Designing a minibinder against a Dyadobacter lipocalin-like protein

A site built mostly from strands and loops poses a mixed chemical problem: its nonpolar side chains favor being covered, while its exposed backbone groups need hydrogen-bond partners once water is displaced. Here the site lay on a lipocalin-like protein from Dyadobacter, and the binder was a helical miniprotein of 78 residues.

Target sequence: MFGKSSCNIACHVYEVKNEFVMKRLSLAMLLLFIFGQCKKDDPEPLPEIASIVGKWREVAHIRTVGDSTMTQVIPKEYSNVYEFRYDGVFLNERGKVPCCLPPKFFIDGEEFVPKPQAPAELDPLCASTYCAPCPEMRITRPIADVIIIESCGGSGTSYTREE

Starting binder: MSPEERLEELFQEFLERFRAAKSDEERYRILLEFMQEVADEGLQNEGFSEIANFIFQSTDYGSEEFERKLLDLFEKAQ

Folding the sequences together gives this model.
């Protein structure tokens, strides 16, 4: 399997003068070495969540109370990067499962219930966190590089894709 | 340059890009970039929250009505 990250095979045959034959072989061996290391890539994302897999940087916090909405745009230097893993597990900036996640998501109206296929640790801070009941969270994608995650209680966050 | 002048400069640069965009996807991206640029420079104020609310609640970013409302909200935020 080829990695889909920066590990794509580059089958470039360097134009080499006679005195560089040994260097050409060394470069070829380096390329093979780099290629082999990319075989440890994560499994392919599940089709139903493929559109949201990857890293996501906070853009804005959105809070709605009654008919009143307040949006606070987050400067980039204070924004955190979250991640949707290939199996749908959501991870905070510390690589931990955030507190109070609902048991199901709706991705553009389609239900998904995460079933971790690799270890996922709950954030230790959750031991002292009160969680109001919330049966679901909604994820919408207004464009390919932006998601909005809304949970119960009028709380939402907009994200842009981080490389 | 005053904060007000800088904000007006950013808005005019954004408007050029926004009006040149060919799809609602690109328009939305340009809108988010503008909002983040304003926040990055510390120019965000309470009226700007209303602009952000409008953006996140709207569709049809290429319509004349959307642009007219956006301009009105920006003027109010000054």

All structures and effects on binding described here were computed by prediction, not measured in a laboratory. Each trial made one or more replacements in the best design so far, called the incumbent, and was judged against it.

Trial 1 combined A39I and Q57M. Binder A39, in helix 2, lay against target V73 and P75, and binder Q57, in helix 3, hydrogen-bonded to target T69. The pair was a large predicted regression and was dropped. The variant could not be placed on the target with confidence. Isoleucine may have been too bulky for the alanine's space, but neither replacement was tested alone.

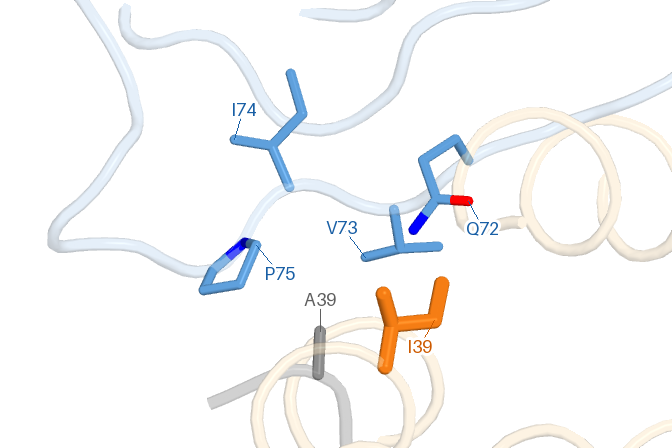
A39I laid onto the earlier design's pose, with the old side chain gray, the new one orange, and target Q72, V73, I74 and P75 blue. The close-ups each come from a single predicted structure, whose polar contacts are dashed; some don't hold up in repeat predictions, and the text doesn't count them.

Trial 2 made Q44I in a binder loop, where the glutamine rested on target V73 and hydrogen-bonded to its backbone. The modelled interaction suffered, and Q44 stayed. Isoleucine only grazed V73, although binder Q36 gained a hydrogen bond to the backbone of target I74. The likely cost was the glutamine's hydrogen bond, which a hydrocarbon side chain cannot make.

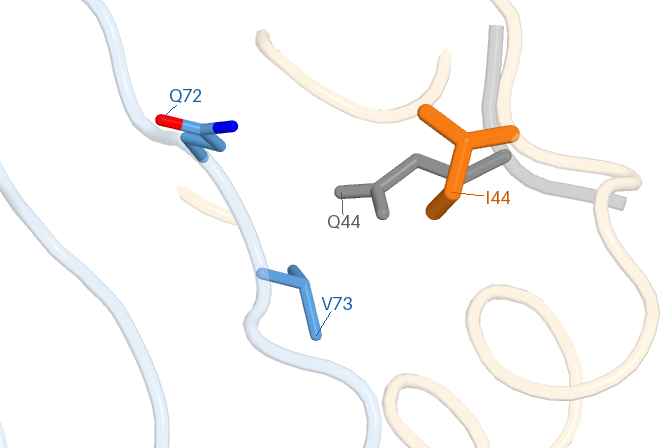
Q44I with target Q72 and V73.

Trial 3 considered S49E in helix 3, where the serine hydrogen-bonded to the backbone of target T71. Predicted binding stayed about the same, and the incumbent stood. Glutamate kept that bond and reached target M70, while binder L32, Q36 and D40 picked up contacts. The cost of restraining a long, charged side chain may have offset these additions.

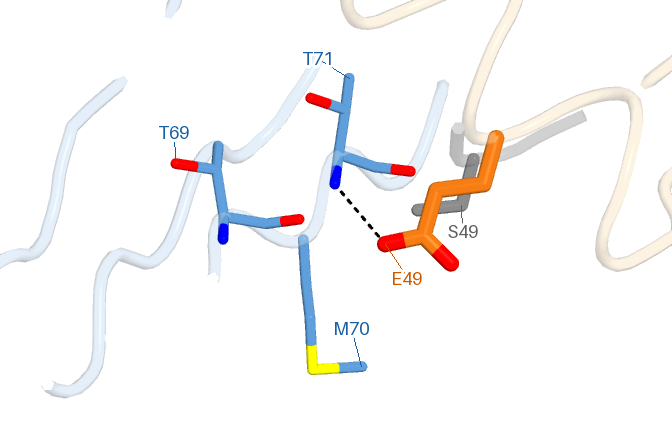
S49E with target T69, M70 and T71.

Trial 4 paired M35V and A39N in helix 2. Both original residues touched target V73, and the alanine also met P75. The computed result fell far below the incumbent and was discarded. No reliable bound arrangement emerged. Valine may have lacked methionine's reach, or asparagine may have crowded a nonpolar contact with a polar group; the trial could not separate the two.

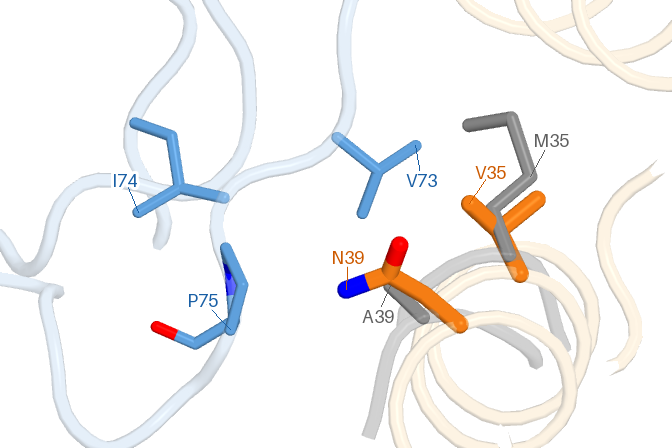
M35V and A39N with target V73, I74 and P75.

Trial 5 made T59K at a binder loop position that had no consistent contact with the target. The predicted interaction benefited, and this variant became the incumbent. The lysine made no lasting contact in that model either, so the contacts did not explain the gain.

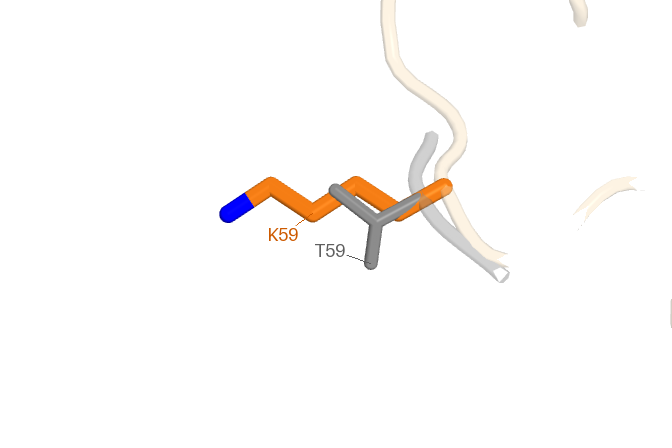
T59K, with no target residue near enough to be drawn.

Trial 6 considered R29L with M35F, both in helix 2. Binder R29 lay against target I143 and formed a salt bridge with D145, while binder M35 touched target V73. Together they greatly worsened predicted binding, and neither was kept. The model found no convincing placement. The lost charge pair or a rigid ring in place of flexible methionine could have been responsible.

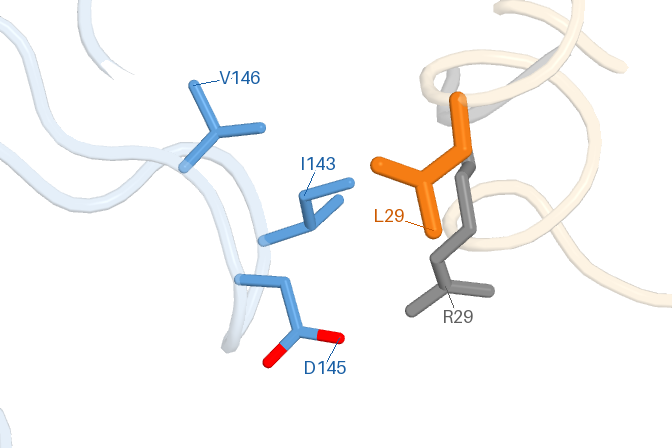
R29L with target I143, D145 and V146.

Trial 7 made Y28L in helix 2, where the tyrosine covered target P142, I143 and V146. The prediction showed essentially no change from the incumbent, which stayed. Leucine held P142 and I143 but lost V146, and binder Q44 settled back against target V73. A smaller nonpolar side chain apparently served this patch about as well.

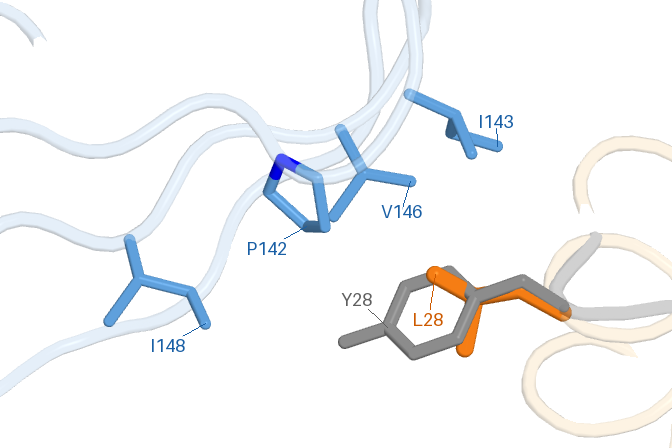
Y28L with target P142, I143, V146 and I148.

Trial 8 made Y28F, removing only the hydroxyl from the same tyrosine. The modelled interaction was largely unaffected, and the replacement was not adopted. Phenylalanine touched target I143 and V146 but not P142, and binder Q44 again leaned on target V73. With the leucine result, this suggested that neither the hydroxyl nor the ring was essential.

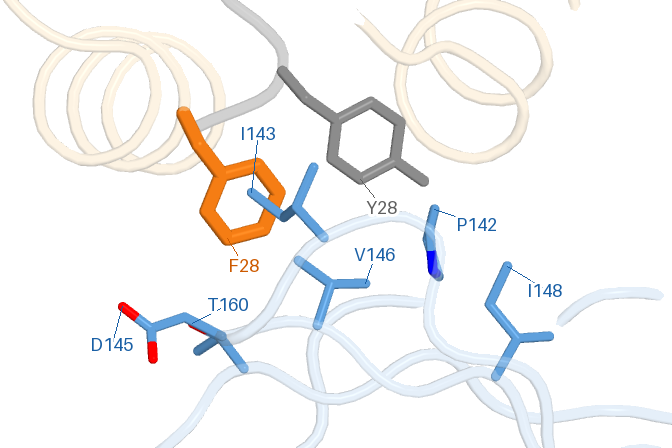
Y28F with nearby target residues, including P142, I143 and V146.

Trial 9 considered N53T in helix 3. The asparagine rested on target T69 and hydrogen-bonded to the backbones of T69 and T71 and to the T71 side chain. Predicted binding improved, and N53T was carried forward. Threonine kept the T69 packing and the side-chain bond but gave up the backbone bonds, while binder Q44 gained packing against target V73. The shorter side chain may have been cheaper to hold in place, though the contacts alone did not account for the gain.

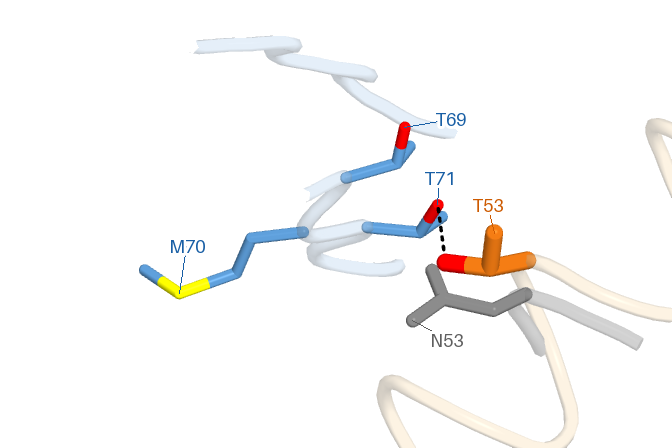
N53T with target T69, M70 and T71.

Trial 10 made Q57S in helix 3, where the glutamine by then only brushed target T69. The computed result was about level with the incumbent, so Q57 remained. Serine had no regular partner on the target, and binder Q36 came to rest against target K76. The glutamine had probably been contributing little.

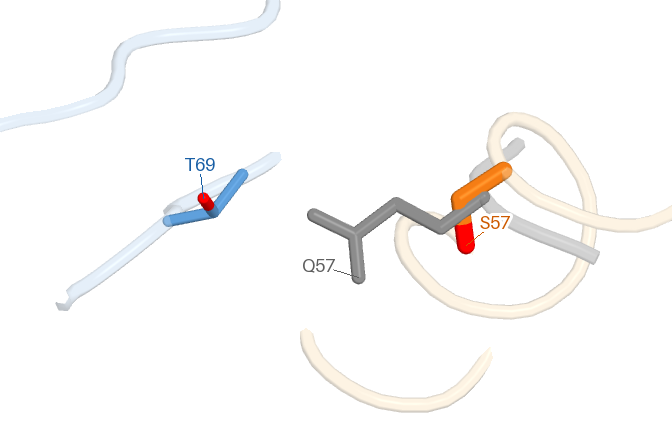
Q57S with target T69.

Trial 11 combined L10I and Y28L. Binder L10, in helix 1, had no stable target contact, while binder Y28 still covered target P142, I143 and V146. The predicted interaction benefited, and both replacements entered the incumbent. On the binder, I10 stayed out of the interface, L28 held target P142 and I143, and Q36 gained contact with target K76. Y28L alone had been neutral, which hinted at an indirect effect of L10I, but that earlier design lacked N53T, so the credit could not be assigned.

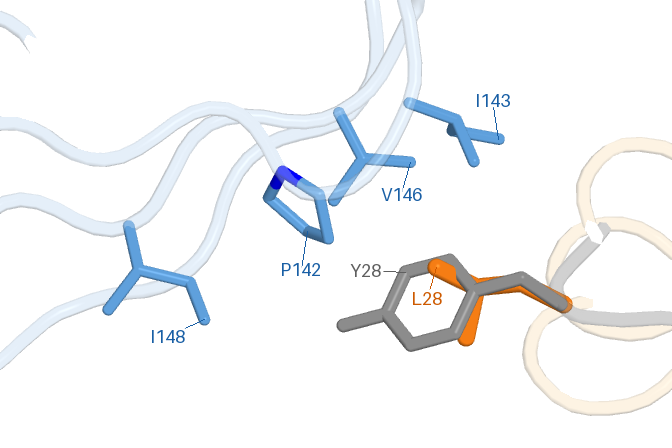
Y28L with target P142, I143, V146 and I148.

Trial 12 considered E25A, D40V, F56L and Q57A together. In binder helix 2, E25 touched target I143 and sat near the like-charged D145, and D40 hydrogen-bonded to the backbone of target K76. In helix 3, F56 spread over target A60, I62, T71, I148 and S158, and binder Q57 grazed target T69. The set improved predicted binding, and all four were kept.

Binder A25 no longer held the target, V40 just reached target P75, L56 lay on target V59 and S158, and A57 brushed target P142 and I148. Binder L32 gained target V59 and T160, and Q36 gained target P75, while L28 lost target P142 and R29 lost its salt bridge. Such widespread changes suggested that the binder had shifted on the site. Relief of charge repulsion or the smaller side chain at position 56 may have helped, but no replacement was isolated.

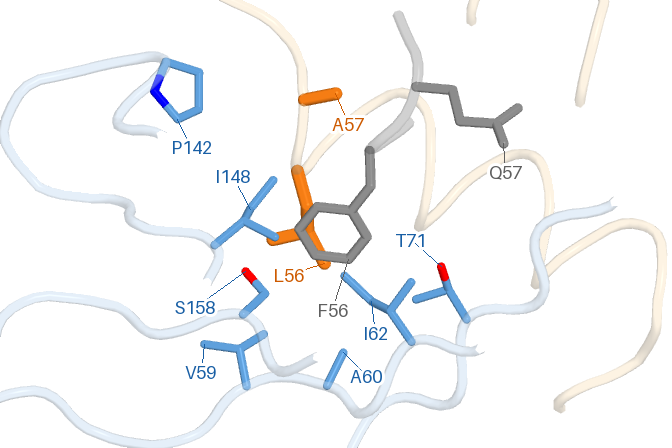
F56L and Q57A with target V59, A60, I62, T71, P142, I148 and S158.

Trial 13 made A39P, replacing the helix 2 alanine that sat against target V73 and P75. This was a large predicted regression, and alanine stayed. Proline kept no firm target contact. Binder Q36 lost its hold on target P75 and K76, and binder L28 slid from target I143 to D145. Proline lacks the backbone NH that a helix uses for hydrogen bonding, so it probably distorted this one.

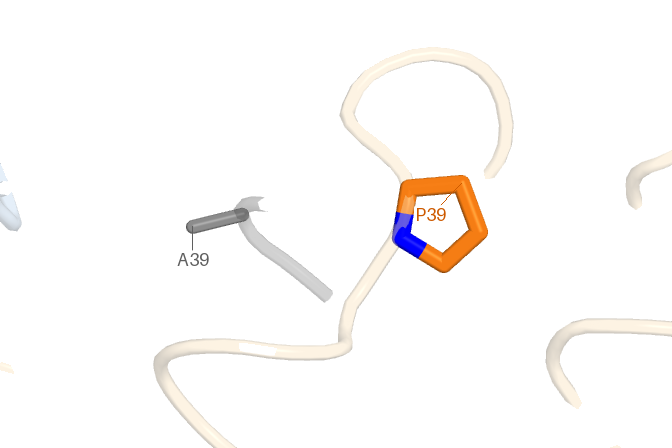
A39P, with the old binder laid onto the new pose and no target residue near enough to be drawn.

Trial 14 made Q44L at the loop glutamine, which still touched target V73 and bonded to its backbone. The modelled interaction suffered badly, and the incumbent stood. Leucine found no steady partner, and binder F48 also lost contact with V73. As with isoleucine, the likely cause was removal of the amide that engaged the target backbone.

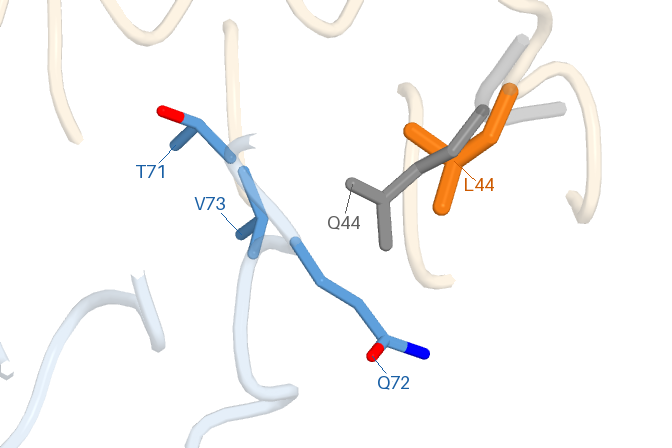
Q44L with target T71, Q72 and V73.

Trial 15 considered M35H in helix 2, where the methionine lay against target V73. It sharply worsened predicted binding and was rejected. The model gave no trustworthy complex from which to read new contacts. A rigid, polar ring was presumably a poor substitute for a flexible, nonpolar chain beside the valine.

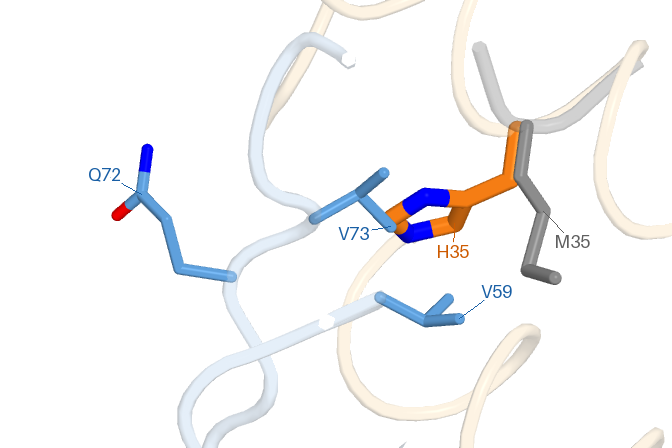
M35H laid onto the earlier design's pose, with target V59, Q72 and V73.

The best design overall came from trial 12 and carried L10I, E25A, Y28L, D40V, N53T, F56L, Q57A and T59K. It was predicted to be far better than the start, and its interface was modelled with confidence.

Final binder: MSPEERLEEIFQEFLERFRAAKSDAERLRILLEFMQEVAVEGLQNEGFSEIATFILASKDYGSEEFERKLLDLFEKAQ

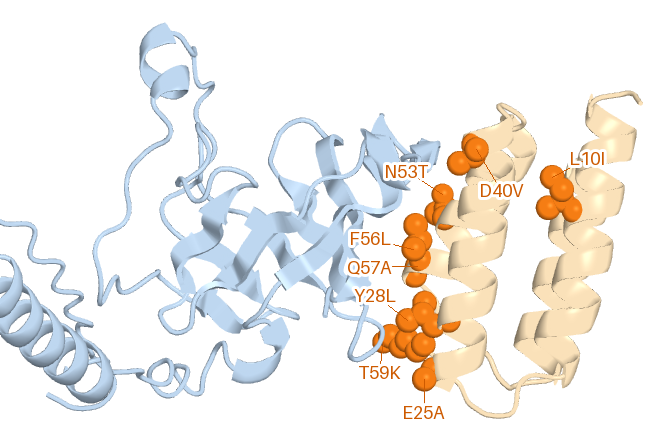
The whole final complex, with the target pale blue, the binder pale orange and the side chains that differ from the start as orange spheres.

The predictions favored a binder that surrounded target V73 with nonpolar side chains and hydrogen-bonded to the backbone along that stretch. Binder M35, A39 and F48 supplied the packing, while binder Q44 bonded to target V73, Q36 to target I74 and K76, and S49 to target T71. Flexible methionine at position 35, small alanine at 39 and the glutamine amide at 44 appeared most important, since every variant that altered one fared worse. Histidine at 35, proline at 39 and branched hydrocarbons at 44 were the clearest things to avoid, each having been tested alone.

Elsewhere, the predictions preferred threonine to asparagine at binder position 53, where it bonded to target T71. Medium-sized nonpolar side chains sufficed on the neighboring surface, with binder L28 on target I143 and V146, L32 on target V59 and T160, and L56 on target V59 and S158. In the final model, the binder loop added K59 against target P142 and Y61 against target I143. Binder positions 28, 49 and 57 tolerated change, and keeping acidic side chains away from target D145 was plausible but never tested alone. Extra contacts did not by themselves improve predicted binding.